Student: The target is the bacterial small ribosomal subunit protein bS6. Where does the binder sit on it, given these sequences?

Target: MSLYELVFIARQEVSPVRAKELAKKINEFIVKKGGKIKKEEYWGFKNLSYQIKKSRRGHYIFFIFDTTATVIHELKTQIKLTQDIIRHMFIKIKEKEFDKNPSEMMKENQDEDR

Starting binder: RPDAPRMYRKVLAWYRKNANEQNRIMMLSAYTAYEEFNRATDPEEKDRKRDEVVARIRALERTMAAQQ

Modelled complex:
Amino acid sequence: MSLYELVFIARQEVSPVRAKELAKKINEFIVKKGGKIKKEEYWGFKNLSYQIKKSRRGHYIFFIFDTTATVIHELKTQIKLTQDIIRHMFIKIKEKEFDKNPSEMMKENQDEDR
Amino acid sequence: RPDAPRMYRKVLAWYRKNANEQNRIMMLSAYTAYEEFNRATDPEEKDRKRDEVVARIRALERTMAAQQ
Repeated sequence: MSLYELVFIARQEVSPVRAKELAKKINEFIVKKGGKIKKEEYWGFKNLSYQIKKSRRGHYIFFIFDTTATVIHELKTQIKLTQDIIRHMFIKIKEKEFDKNPSEMMKENQDEDR
Repeated sequence: RPDAPRMYRKVLAWYRKNANEQNRIMMLSAYTAYEEFNRATDPEEKDRKRDEVVARIRALERTMAAQQ
């Protein structure tokens, strides 16, 4: 299992309540598949940094969770079918690989080396 | 013509070491543009999507430079 972050934007026409319901469904999907939620935040109704289908604002939701690549693929499929979600981003966090190599701490100065 | 996949991999590597709320919002813009570029099959559309990927990544790169 690995840590992942997810950011998604719900379209501007949905209410904050509906946006939070979407987040709840995603939370439940991850947990049902054996994942663990580390963080779940509603960032609010914000301007988009990049205009989508003439939408200028949207509801931003942020997750950090621990799951498998298989669950990520399944979740991506569900999100693509969810018309209320107009953008999403999954990024794998590599924190666990760093923790598994204690000797990498000894080479920290070399990682900053140019 | 710019190598959008290479540019994207580079900014993603930087993002992983520098994630915060502002950078996540900017990274989402580049991520979405890159996904649309990869999905495009029409050559003219693919060229337009490539330009969009480049534009979003260059905006993020300016933020990278300002943070150094």

Tutor: This minibinder of 68 residues and three helices lies against the target's strands and nearby loops. There the target presents hydrophobic and aromatic side chains, including Val7, Trp43, Tyr60, Phe62, Met89 and Ile91, alongside charged ones such as Glu5 and Arg87. All structures and binding effects here are computed estimates that experiments would have to confirm.

Student: What happens when the binder has threonine in place of Tyr31, tryptophan in place of Glu52 and valine in place of Arg56?

Tutor: The predicted effect is strongly negative. Tyr31 originally rests on target Met89 and Arg56 on target Tyr50, which Glu52 only grazes. Shorter, beta-branched residues could weaken both that packing and the helices, but the variant cannot be placed reliably, so its contacts are unknown.

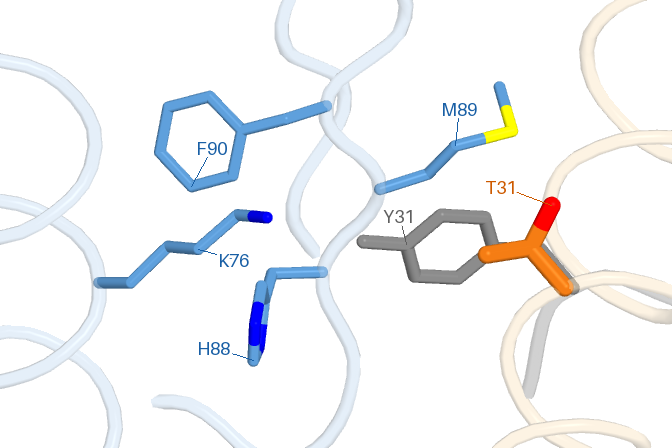
Threonine in place of Tyr31, laid onto the earlier pose near target Met89, with the old side chain gray, the new one orange and target residues blue. Only one of the repeated predictions is pictured each time, with dashes for its possible hydrogen bonds; a bond that most other predictions lack is treated as absent in the text.

Student: And glutamine in place of Glu21?

Tutor: This comes out ahead in the prediction and becomes the template, the design that later substitutions build on. Both side chains lie against target Trp43, so the gain may come from removing a negative charge beside that ring while keeping the shape.

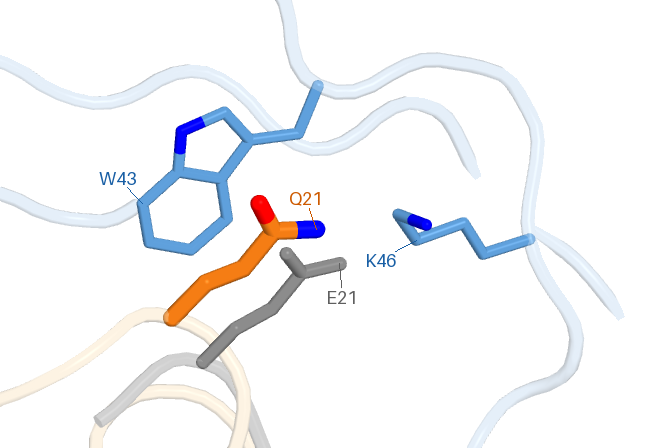
Glutamine in place of Glu21, near target Trp43 and Lys46.

Student: What about asparagine in place of Arg16, leucine in place of Ile25 and serine in place of Glu52?

Tutor: They are predicted to destabilize the complex greatly. Asn16 lacks arginine's hydrogen bond to the target's Lys92 backbone, and Leu25 keeps target Tyr60 but loses Trp43. Ser52 gives up a faint contact with target Tyr50, and binder Arg24 leaves target Val7. Any of these losses could contribute.

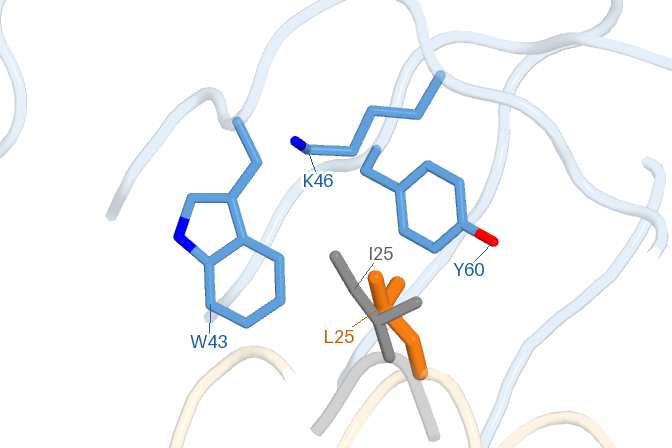
Leucine in place of Ile25, near target Trp43, Lys46 and Tyr60.

Student: How about lysine in place of Arg16 with arginine in place of Ala19?

Tutor: The pair is expected to enhance affinity, and both enter the template. The binder shifts, with Lys16 keeping the bond to target Lys92 and leaning on Ile91. Where alanine had no lasting contact, Arg19 forms salt bridges with target Glu5 and Glu97, meets Ile93, and hydrogen-bonds to Ser103 and the Glu97 backbone. That network plausibly helps, though neither substitution is tested alone.

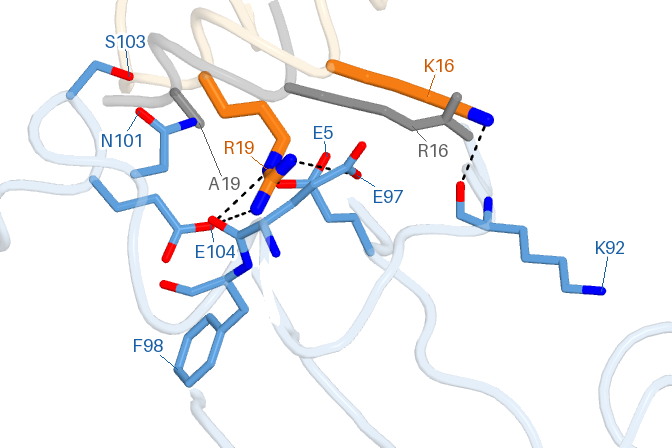
Arginine in place of Ala19 and lysine in place of Arg16, near target Glu5, Lys92 and Glu97.

Student: What does leucine in place of Arg24 do?

Tutor: It comes out behind in the prediction. Leucine still covers target Val7, Trp43 and Phe62 and adds Met89, but forfeits salt bridges to Glu5 and Glu104. Binder Arg19, Ile25 and Leu28 also lose some packing. A new hydrogen bond from binder Gln21 to target Lys46 apparently cannot compensate.

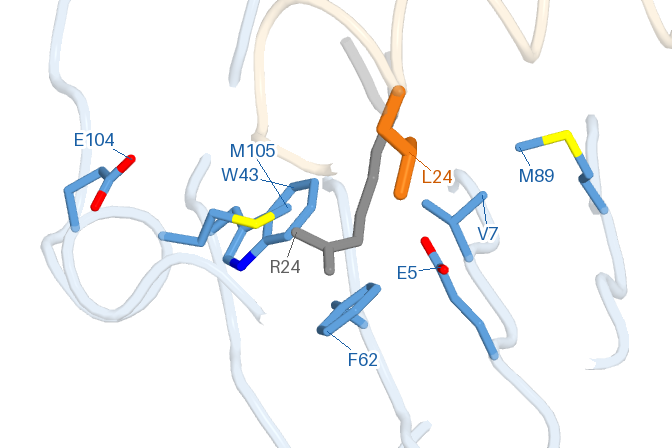
Leucine in place of Arg24, near target Glu5, Trp43 and Glu104.

Student: Suppose leucine in place of Arg24 comes with arginine in place of Asn18 and histidine in place of Tyr31?

Tutor: Together they are predicted to stabilize the complex, and all three join the template. Leu24 sits on target Val7, Trp43 and Phe62 without the salt bridges, and binder Leu28 gains Val7. Position 18 has no steady partner either way, and His31 meets target Met89 as tyrosine did. These contacts don't readily explain the reversal.

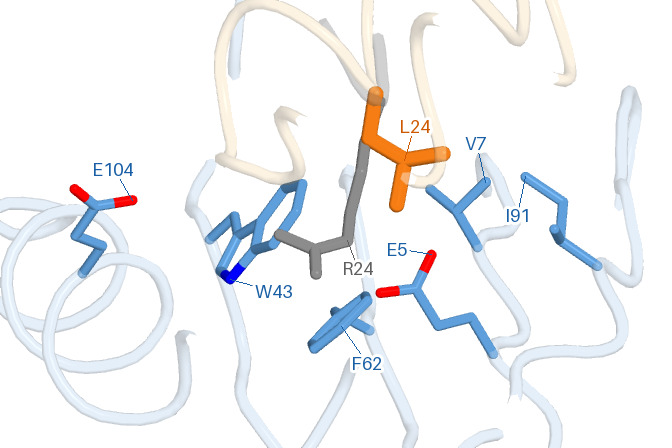
Leucine in place of Arg24, near target Val7, Trp43 and Phe62.

Student: And alanine in place of Leu24?

Tutor: Predicted affinity is essentially unchanged, and the template keeps leucine. Alanine retains target Trp43 but no longer reaches Val7 or Phe62, suggesting that those contacts add little from this position.

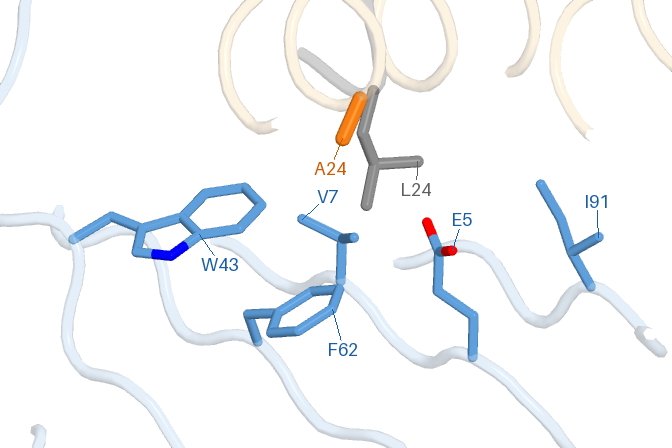
Alanine in place of Leu24, near target Val7, Trp43 and Phe62.

Student: What of histidine in place of Leu28, phenylalanine in place of Glu36 and methionine in place of Arg56?

Tutor: This variant is expected to reduce affinity sharply. His28 keeps leucine's target partners, Val7, Ile9, Arg87 and His88, and adds Met89, but a polar ring may suit this largely hydrophobic patch poorly. Met56 also loses target Tyr50, and Phe36 a marginal contact with target Arg87, so the cause is uncertain.

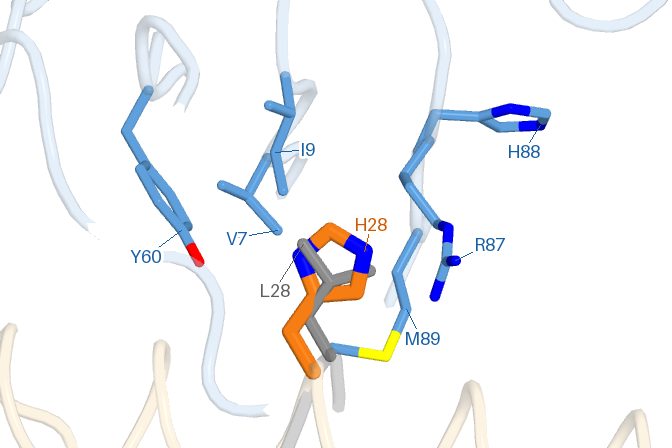
Histidine in place of Leu28, near target Val7, Ile9 and Met89.

Student: What if arginine goes back in place of Leu24?

Tutor: It falls far behind in the prediction, despite keeping target Val7, Trp43 and Phe62 and regaining the Glu5 salt bridge. The earlier bridge to target Glu104 does not return, which may matter. Since arginine beat leucine before positions 18 and 31 changed, the preference seems to depend on the surrounding sequence.

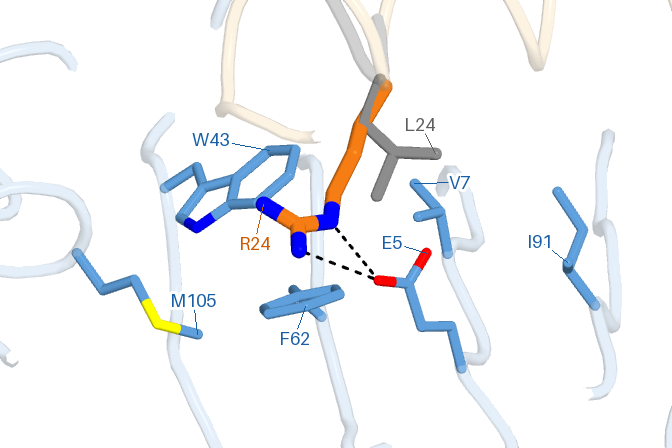
Arginine in place of Leu24, near target Glu5, Val7 and Trp43.

Student: How does tyrosine in place of Leu24 fare?

Tutor: It is predicted to destabilize the complex severely. Tyrosine adds target Glu5, Met89 and Ile91 to leucine's partners, but touching more is not fitting better. The ring may crowd the site or shield Glu5 from water.

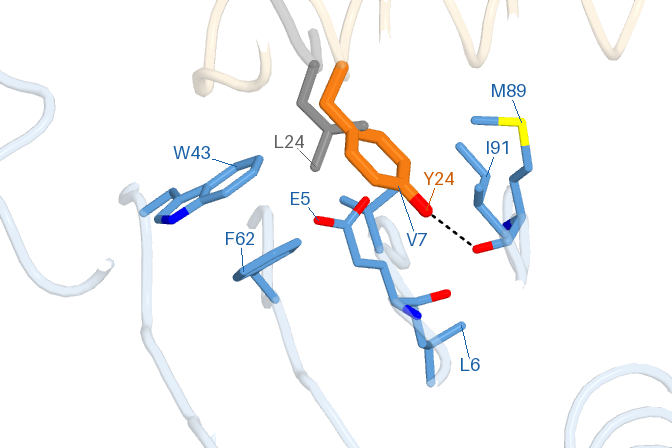
Tyrosine in place of Leu24, near target Glu5, Met89 and Ile91.

Student: And arginine in place of Asn20 with phenylalanine in place of Leu24?

Tutor: The predicted effect is large and negative. Arg20 loses asparagine's contact with target Glu108, while Phe24, like tyrosine, presses on target Glu5. Binder Arg19 loses its hydrogen bond to target Glu97, and Ile25 parts from target Trp43. Crowding is again plausible, although Arg20 may share the blame.

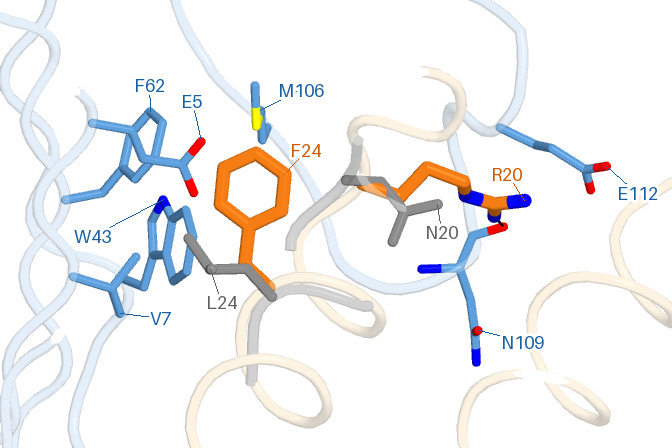
Phenylalanine in place of Leu24 and arginine in place of Asn20, near target Glu5, Trp43 and Asn109.

Student: What comes of valine in place of Arg19, glycine in place of Leu28 and tryptophan in place of Glu36?

Tutor: They are expected to reduce affinity greatly, and no dependable bound arrangement emerges. Valine cannot reproduce Arg19's salt bridge to target Glu5, and glycine has no side chain to cover target Val7 and Ile9. Those losses seem likelier causes than replacing Glu36, which only brushes target Arg87.

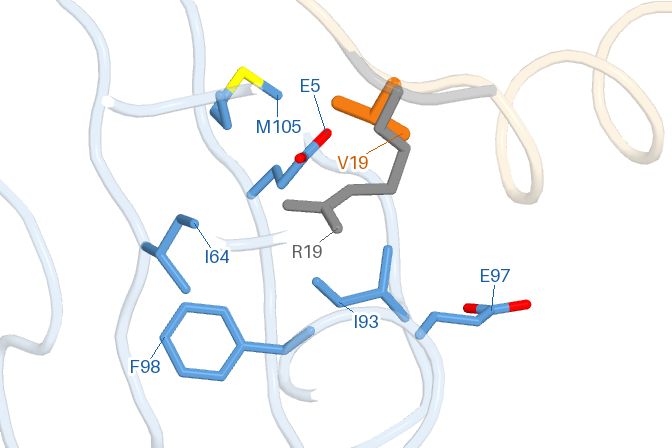
Valine in place of Arg19, laid onto the template's pose near target Glu5, Ile93 and Glu97.

Student: How about glutamine in place of Trp14, with alanine in place of both Leu24 and Ser29?

Tutor: The prediction is about level, so the template stands. Position 14 has no lasting target contact in either form, Ala24 keeps only target Trp43, and Ala29 leaves target Tyr50. Binder Glu52 now settles against that tyrosine, perhaps offsetting the loss.

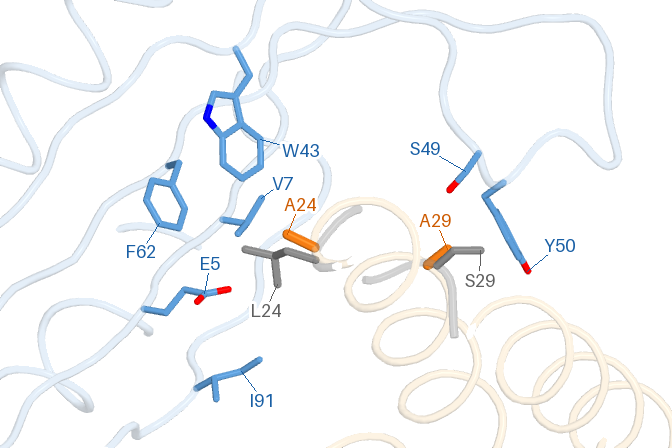
Alanine in place of Leu24 and Ser29, near target Trp43, Ser49 and Tyr50.

Student: And glutamine in place of Lys16?

Tutor: The predicted effect is roughly neutral, and lysine stays. Glutamine only skims target Ile91 and its neighbours, losing the Lys92 backbone bond. Binder Arg19 also loses its bond to target Glu97, and Arg56 its contact with target Tyr50. The contacts don't show why this costs so little.

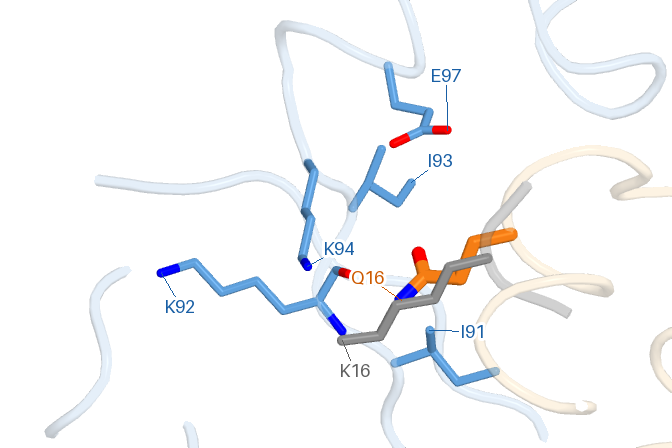
Glutamine in place of Lys16, near target Ile91 and Lys92.

Student: What about lysine in place of Arg19 and leucine in place of Arg56?

Tutor: That pair is predicted to destabilize the complex. Lys19 preserves the bridge to target Glu5 and the Glu97 backbone bond, but lies against Glu97 instead of Ile93 and Met105. Leu56 still meets target Tyr50. Arginine's broad, flat tip may fill the space at 19 better, though either substitution could be responsible.

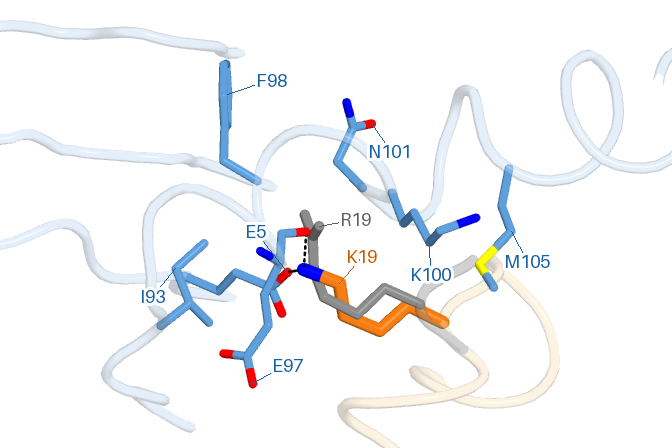
Lysine in place of Arg19, near target Glu5, Ile93, Glu97 and Met105.

Student: Suppose we have arginine in place of Lys16, valine in place of Ile25 and glycine in place of Ser29?

Tutor: The variant comes out behind in the prediction. Arg16 adds a salt bridge to target Glu97, but the shorter Val25 loses target Trp43 and Lys46, and Gly29 scarcely reaches target Tyr50. Lost packing, and perhaps a helix loosened by glycine, appear to outweigh the new bridge.

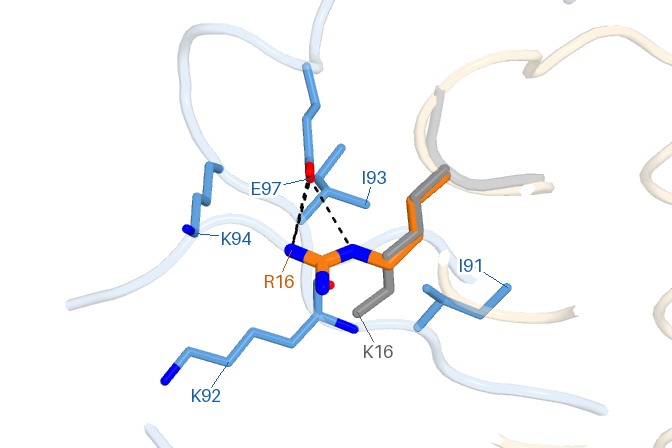
Arginine in place of Lys16, near target Ile91, Lys92 and Glu97.

Student: What happens with arginine in place of Tyr8, phenylalanine in place of Gln21 and leucine in place of Ile25?

Tutor: The predicted effect is strongly negative. Phe21 adds target Lys46 and Met106, but Leu25 keeps only target Tyr60, and Arg8 loses a light touch on target Met89. The binder shifts, with Arg19 leaving target Ile93 and Leu24 leaving target Phe62. The new shapes may seat the helix less well.

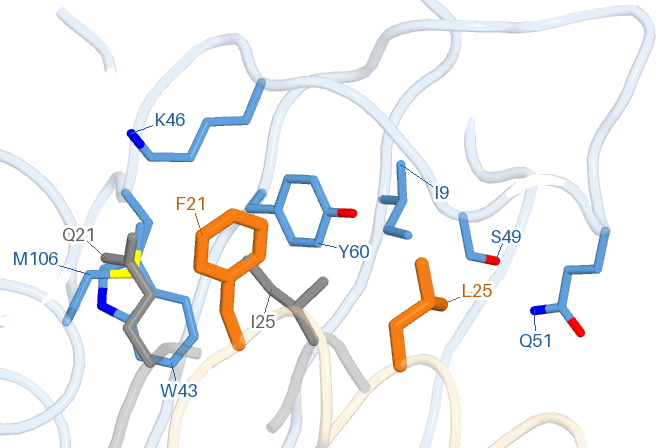
Phenylalanine in place of Gln21 and leucine in place of Ile25, near target Trp43, Lys46 and Tyr60.

Student: And glutamate in place of Ile25?

Tutor: It is expected to reduce affinity steeply. Glutamate forms a salt bridge with target Lys46 and keeps Tyr60, but loses Trp43, just as leucine and valine do. Because this substitution stands alone, it is the clearest sign that isoleucine's hydrophobic fit against both rings matters.

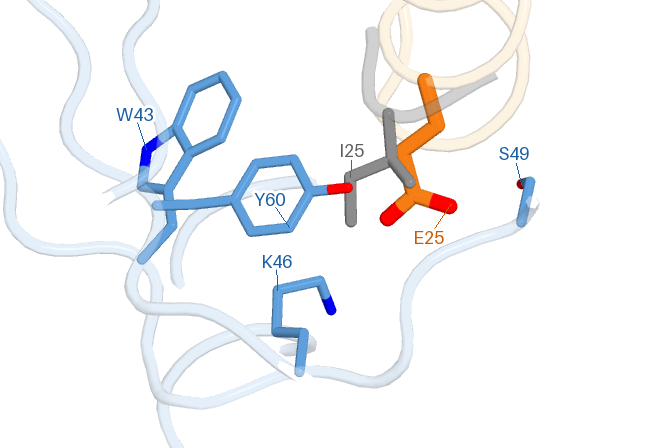
Glutamate in place of Ile25, near target Trp43, Lys46 and Tyr60.

Student: Which design is best overall?

Tutor: The template carrying Lys16, Arg18, Arg19, Gln21, Leu24 and His31 comes out far ahead of the start in the prediction, with a confidently modelled interface.

Its sequence: RPDAPRMYRKVLAWYKKRRNQQNLIMMLSAHTAYEEFNRATDPEEKDRKRDEVVARIRALERTMAAQQ

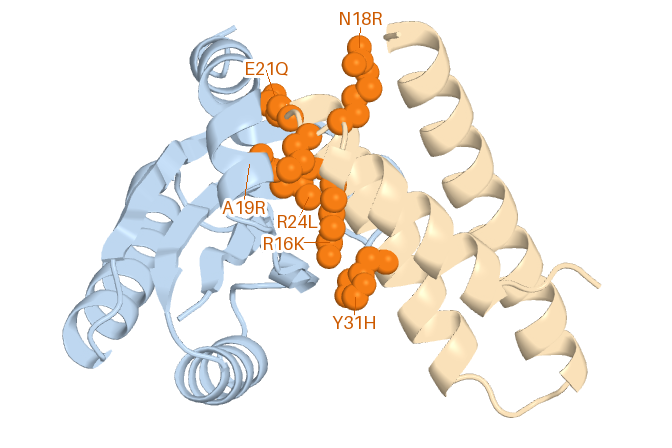
The final complex, with the target pale blue, the binder pale orange and side chains that differ from the start as orange spheres.

Student: So what does this target want from a binder?

Tutor: The predictions favor an aliphatic centre on the binder's second helix, with Ile25 against target Trp43 and Tyr60, and Leu28 over target Val7 and Ile9. Beside Trp43, they prefer neutral glutamine to glutamate at binder position 21. Once Arg18 and His31 are present, position 24 does best with leucine or alanine.

At the edge, they favor designs with Arg19, which pairs with target Glu5 while lying against Ile93 and Met105. Position 16 accepts lysine or glutamine. Binder Leu12, Tyr15, Met27 and Thr32 also line the interface, but their preferences are untested.

The predictions argue against aromatic rings at 24 and against replacing Ile25. Less certainly, since other substitutions accompany them, they disfavor histidine or glycine at 28. They also caution against trading a snug hydrophobic fit for an extra salt bridge.